The target is a bacterial protein with a PTS EIIB type-3 domain, a component of the phosphotransferase system for sugar uptake. Its binding site is a patch of helices and loops, which an 89-residue minibinder meets with its β-strands.

Target sequence: MKTLLVCAGGFSTTMMMEAMKKVVKGSEKLAIEDYPMEAIGVDKLERYIDEYDVILVGPQLSHKYEYIAQEAKKRRKPTVLLTSDIYGSMDGSTVMKQAILAYRKNQQSKS

Starting binder: DKDKEIVFFIEPGKIDENLYSIEILGIKVSKKKQKVIYFKLFHVNVSEEKAIEIVKSIAEKLAKKFKPIKITERKEEGFYPYVLRFKIN

In silico complex, binder last:
Amino acid sequence: MKTLLVCAGGFSTTMMMEAMKKVVKGSEKLAIEDYPMEAIGVDKLERYIDEYDVILVGPQLSHKYEYIAQEAKKRRKPTVLLTSDIYGSMDGSTVMKQAILAYRKNQQSKS
Amino acid sequence: DKDKEIVFFIEPGKIDENLYSIEILGIKVSKKKQKVIYFKLFHVNVSEEKAIEIVKSIAEKLAKKFKPIKITERKEEGFYPYVLRFKIN
């Protein structure tokens, strides 16, 4: 499951990515090689989105969520809008849970 | 001699032509552990120059109130984060 985090960049993005990687790395059931992750700005969305399975949207980009969701829908990919509370707490466990649920739900609707 | 530190990151993020996010991120750093203790995010409909002025104003206000041991202004691609470091003894 390849995860793409779309946000405005900065140190909060770096910390969020590390929190997500830590959850996978600490899991007995999830292999880090099966959960590649990347963070980009919204200006790179159309260039990167095809290579990823799940699109996470940071709270910085709430104004751009409709655009991001529309681009993901064209490609039959799920999106998750992350809240400021999740981002501010760096809750990698909740983020990965939401991402996996969205991915599985999307896979079921495709078949 | 290294005690715990509190580090604040104040930075703009470009969302659109005249739309910027302003982030204030406070973390508590001890050895290899980092814990978020403060996070505030809001949006401003202003030019890039004005967004940078807002970040600077916030950083100056925090520096006046908490008297940091170090202030760093980093200039990176497209934004100007301020980093304020405080020791906790």

Every structure and outcome here is computed, and none has been confirmed by experiment. Each mutant is made from, and compared with, the best binder so far, called the reference.

Problem: Binder Ile15, on strand 1, rests against target Gln60 and Leu61. Is the I15W mutant predicted to be the better binder?

Solution: No, it is predicted to be far worse, and it has no reliable bound position. Tryptophan is probably too bulky for the space isoleucine fills. The starting design remains the reference.

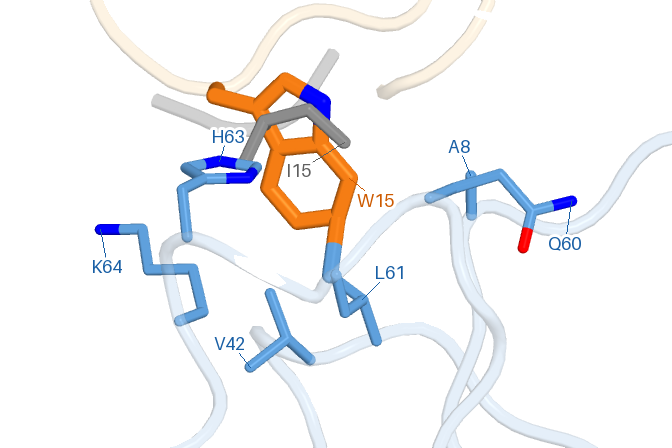
I15W near target Gln60, Leu61 and His63, with the old side chain in gray, the new one in orange and target residues in blue. Here and below, any dashes link polar atoms that lie close in one sampled model; the description keeps to bonds found in a majority of the models.

Problem: Binder Asp16 forms a salt bridge with target Lys64. Binder His43 touches target Gln60 and His63 and hydrogen-bonds to the Gln60 backbone. Does D16E/H43L tend to improve or spoil predicted binding?

Solution: It spoils predicted binding badly, and no convincing complex emerges. Leucine cannot make histidine's hydrogen bond, and the longer glutamate may misplace the salt bridge, but either mutation could be responsible.

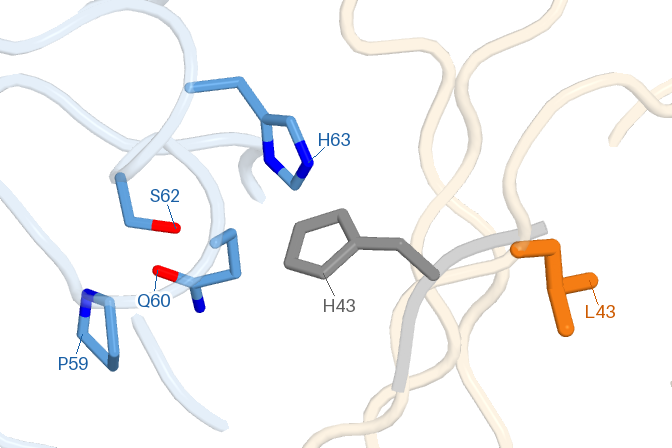
H43L, laid onto the reference's pose, beside target Gln60 and His63.

Problem: Binder Leu25, on strand 2, lies against target Phe11 and Ser12. Is L25R expected to make the binder stick better?

Solution: Yes, predicted binding improves, and this mutant becomes the reference. Arg25 hydrogen-bonds to the backbone of target Tyr87 and Gly88 and leans on Gly88 and Met90. Elsewhere, binder Phe9 meets target Met15, binder Arg74 meets target Phe11, and binder Glu11 bonds to the target's Ser12 backbone. Arginine probably helps because its long chain carries hydrogen-bond donors out to exposed backbone carbonyls.

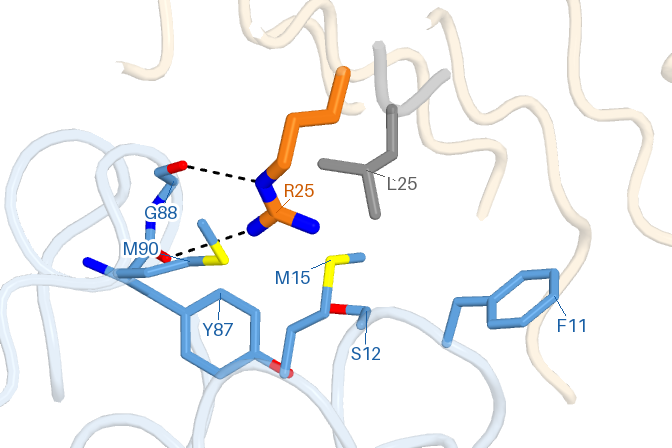
L25R among target Phe11, Ser12, Tyr87, Gly88 and Met90.

Problem: Binder Leu41, on strand 3, sits against target Pro59 and Gln60. How does predicted affinity change with L41F?

Solution: Predicted affinity falls. Phenylalanine keeps both partners, but despite some gains elsewhere, binder His43 stops packing against target Gln60 and His63, and binder Phe9 leaves target Met15. The larger ring may nudge the sheet out of its close fit.

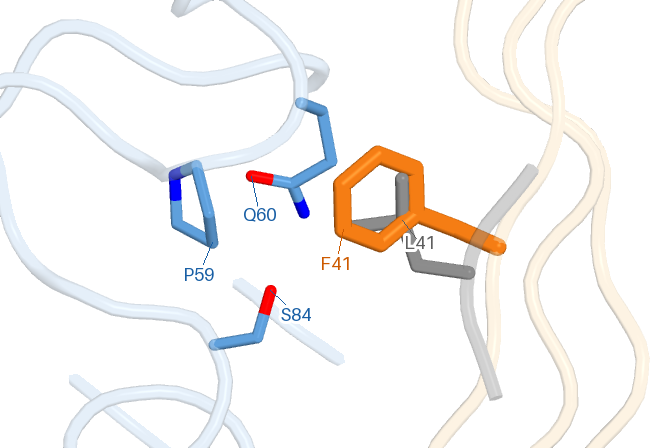
L41F with target Pro59, Gln60 and Ser84.

Problem: Binder Asp16 pairs with target Lys64, while binder Arg25 holds the target backbone at Tyr87 and Gly88. If only predicted improvements are worth keeping, does D16S/R25E qualify?

Solution: It doesn't; predicted binding drops sharply, and the binder cannot be placed with confidence. Serine lacks the charge for a salt bridge, and glutamate cannot donate hydrogen bonds to carbonyls. Both losses plausibly contribute.

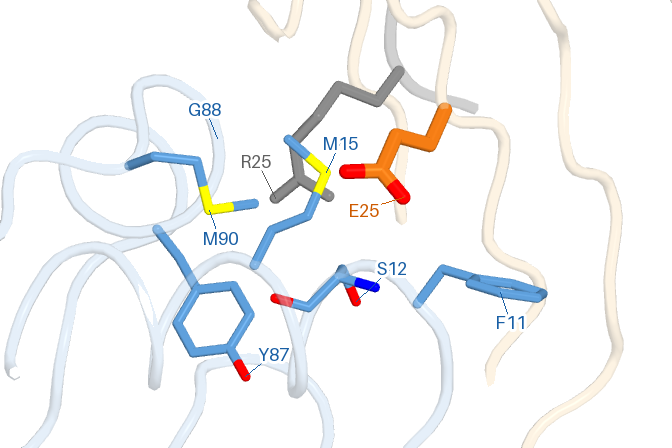
R25E near target Tyr87, Gly88 and Met90.

Problem: Besides its hydrogen bonds, binder Arg25 makes close contact with target Gly88 and Met90. Is the R25F mutant predicted to be the better binder?

Solution: No, it is predicted to be worse. The ring settles against target Met15 and Met90, but the backbone bonds are gone. With both leucine and phenylalanine trailing arginine, greasy contact seems a poor substitute for those bonds.

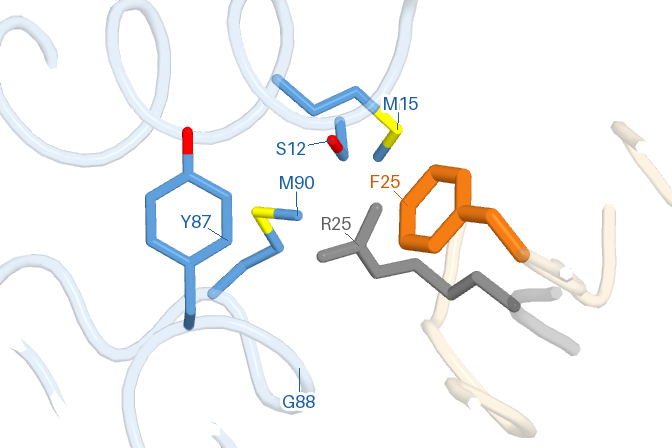
R25F beside target Met15, Tyr87, Gly88 and Met90.

Problem: Binder Glu23, on strand 2, hydrogen-bonds to target Ser12 and Gln60, and binder His43 bonds to that glutamine's backbone. Does E23S/H43L tend to improve or spoil modelled binding?

Solution: It tends to spoil it. In the model, Ser23 only grazes target Ser12, and Leu43 hardly reaches target Gln60 and His63. The likely cost is the polar network around Gln60, though each mutation's share is unknown.

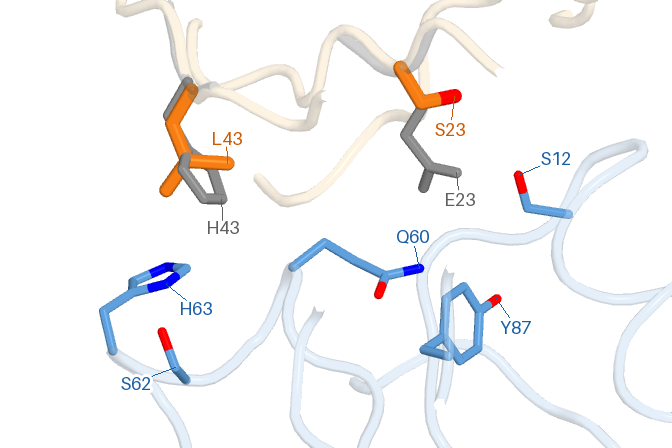
E23S and H43L around target Ser12, Gln60 and His63.

Problem: Binder Ile27, on strand 2, just brushes target Met15 and Met90, while binder Leu41 covers target Pro59 and Gln60. Is I27S/L41Q expected to make the binder stick better?

Solution: No, predicted binding gets much worse, with no dependable docking arrangement. Both mutations trade a hydrophobic side chain for a polar one, which is probably costly to bury against proline or methionine.

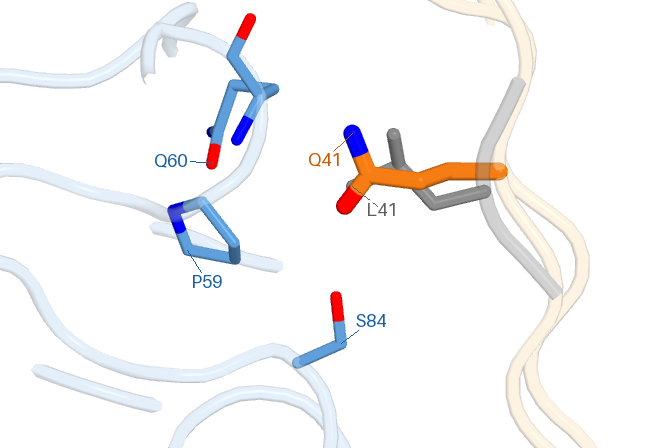
L41Q facing target Pro59, Gln60 and Ser84.

Problem: Binder Pro81, on strand 5, touches target Phe11. What happens to predicted affinity with P81V?

Solution: Predicted affinity holds about steady, so the reference keeps proline. Valine touches the same target ring, which gains binder Phe79 as a neighbor and loses binder Val83. This looks like an even exchange of nonpolar contacts.

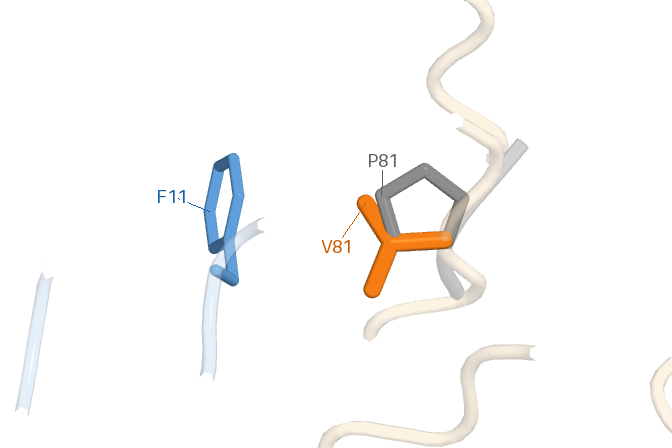
P81V next to target Phe11.

Problem: Binder Arg74, on strand 4, and binder Pro81 both contact target Phe11. Does R74Y/P81A qualify as a predicted improvement?

Solution: It qualifies; predicted binding goes up, and both mutations join L25R in the reference. Tyr74 and Ala81 still contact target Phe11, now joined by binder Phe79, while binder Arg25 and Ile27 close onto target Met15. An aromatic partner and a small neighbor may seat the target's ring more snugly, but neither mutation can be credited alone.

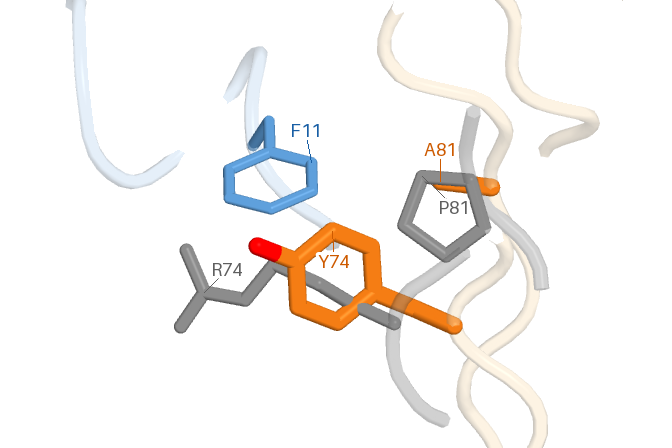
R74Y and P81A around target Phe11.

Problem: Binder Ile15 contacts target Gln60 and Leu61, and binder Val36, on strand 3, contacts target Ser89 and Met90. Is the I15M/V36Y mutant predicted to be the better binder?

Solution: No, it is predicted to be far worse. Both new residues keep the old partners, and the methionine adds target Ala8 and His63. Binder Ile27 does lose target Met15, but the contacts do not explain so large a drop.

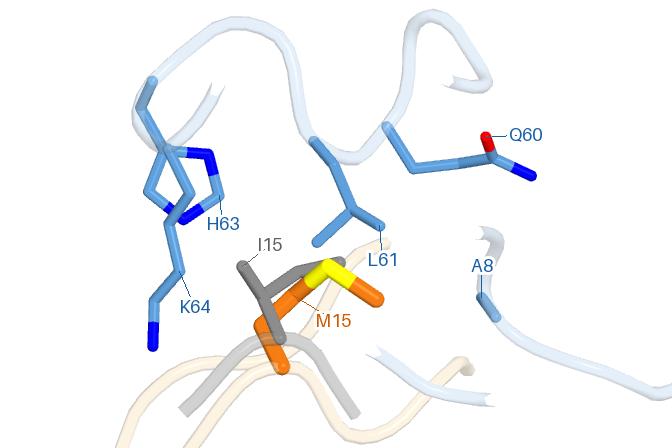
I15M among target Ala8, Gln60, Leu61 and His63.

Problem: Binder Arg25 bonds to the backbone of target Tyr87 and Gly88 and, like binder Ile27, rests on target Met15. Does R25S/I27P tend to improve or spoil computed binding?

Solution: Computed binding suffers severely, leaving no trustworthy complex. Serine is probably too short to replace arginine's bonds, and proline may distort strand 2. The two effects cannot be separated here.

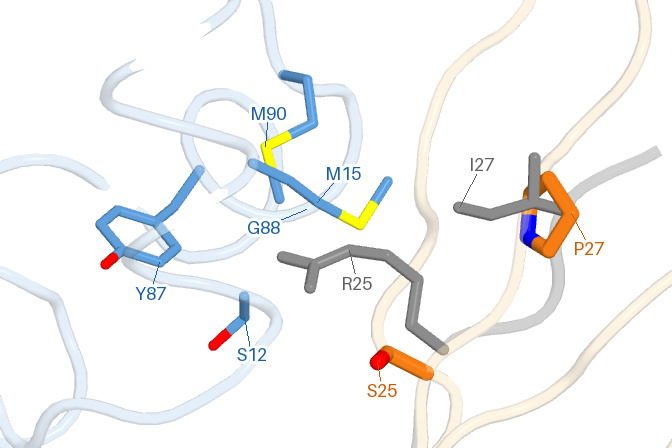
R25S and I27P near target Met15, Tyr87, Gly88 and Met90.

Problem: Binder Gly13, on strand 1, makes only glancing contact with target Ala8. Is G13W expected to make the binder stick better?

Solution: No, it makes predicted binding much worse. Tryptophan does press against target Ala8, but binder Glu11 loses its contact with target Gly10. The big ring may crowd this target loop, or the binder's backbone may need glycine's flexibility.

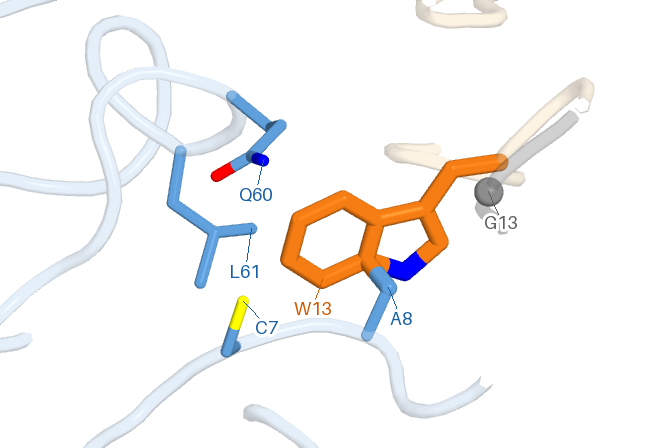
G13W beside target Cys7, Ala8, Gln60 and Leu61.

Problem: Binder Glu11, on strand 1, hydrogen-bonds to the target backbone at Phe11 and Ser12, as binder Arg25 does at Tyr87 and Gly88. How does predicted affinity respond to E11S/R25Q?

Solution: Predicted affinity falls steeply, and the binder's placement becomes uncertain. Both replacements are shorter and uncharged, so the mutant probably weakens both backbone anchors at once.

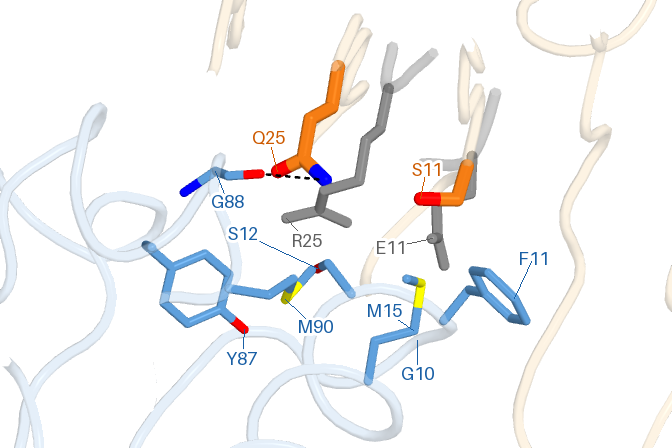
E11S and R25Q with target Phe11, Ser12, Tyr87 and Gly88.

Problem: Binder Phe9, on strand 1, nestles against target Phe11 and Met15, and binder Glu11 grips the target backbone nearby. Does F9G/E11D make the cut as a predicted improvement?

Solution: It doesn't; predicted binding goes far down, with no credible bound structure. Glycine removes the aromatic contact and may loosen the strand, while aspartate keeps the charge but may not reach the backbone. Either could account for the loss.

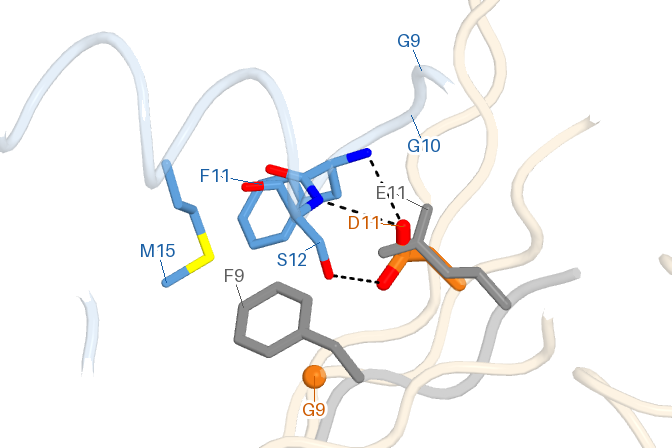
F9G and E11D near target Gly10, Phe11, Ser12 and Met15.

Problem: Binder Leu41 still lies against target Pro59 and Gln60. Is the L41S mutant predicted to be the better binder?

Solution: No, it is predicted to be far worse. Serine makes no lasting target contact, and packing also fades between binder Phe39 and target Ser84 and between binder His43 and target Gln60. Since phenylalanine loses here too, the position seems to need a medium-sized hydrophobic side chain.

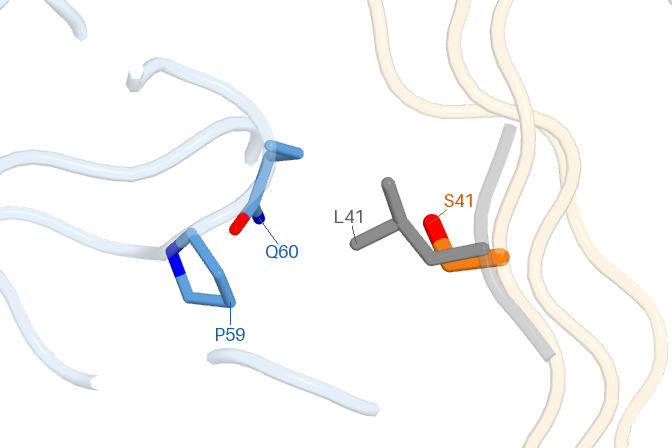
L41S opposite target Pro59 and Gln60.

The best design overall is L25R/R74Y/P81A. It is predicted to bind far better than the starting design, and its interface is modelled with confidence.

Final binder: DKDKEIVFFIEPGKIDENLYSIEIRGIKVSKKKQKVIYFKLFHVNVSEEKAIEIVKSIAEKLAKKFKPIKITEYKEEGFYAYVLRFKIN

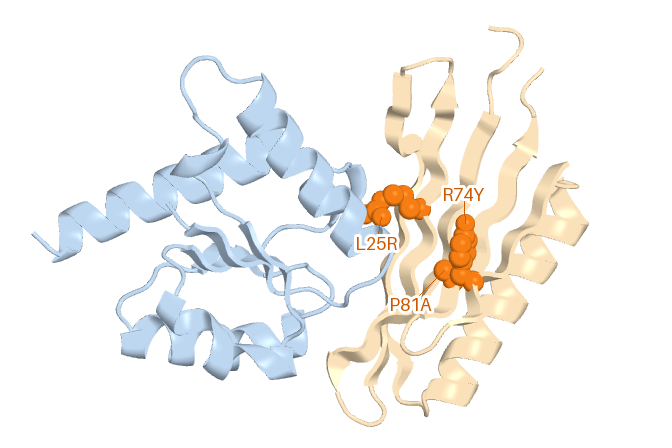
The final complex, with the target in pale blue, the binder in pale orange and the side chains changed by L25R/R74Y/P81A as orange spheres.

The predictions favor a binder that grips this target's exposed backbone with long, charged side chains: arginine at binder position 25 for target Tyr87 and Gly88, and probably glutamate at position 11 for target Phe11 and Ser12. They also favor a largely nonpolar cradle for target Phe11, built from binder Phe9, Tyr74, Phe79, Ala81 and Val83.

Around target Pro59, Gln60 and Leu61, the preference is for medium aliphatic side chains, binder Ile15 and Leu41. Binder Glu23 and His43 add hydrogen bonds to target Gln60, and binder Asp16 pairs with target Lys64, although the evidence for these three comes only from double mutants.

The predictions argue against bulky rings at binder positions 13, 15 and 41, a polar side chain at 41, and trading the hydrogen bonds of Arg25 for hydrophobic contact.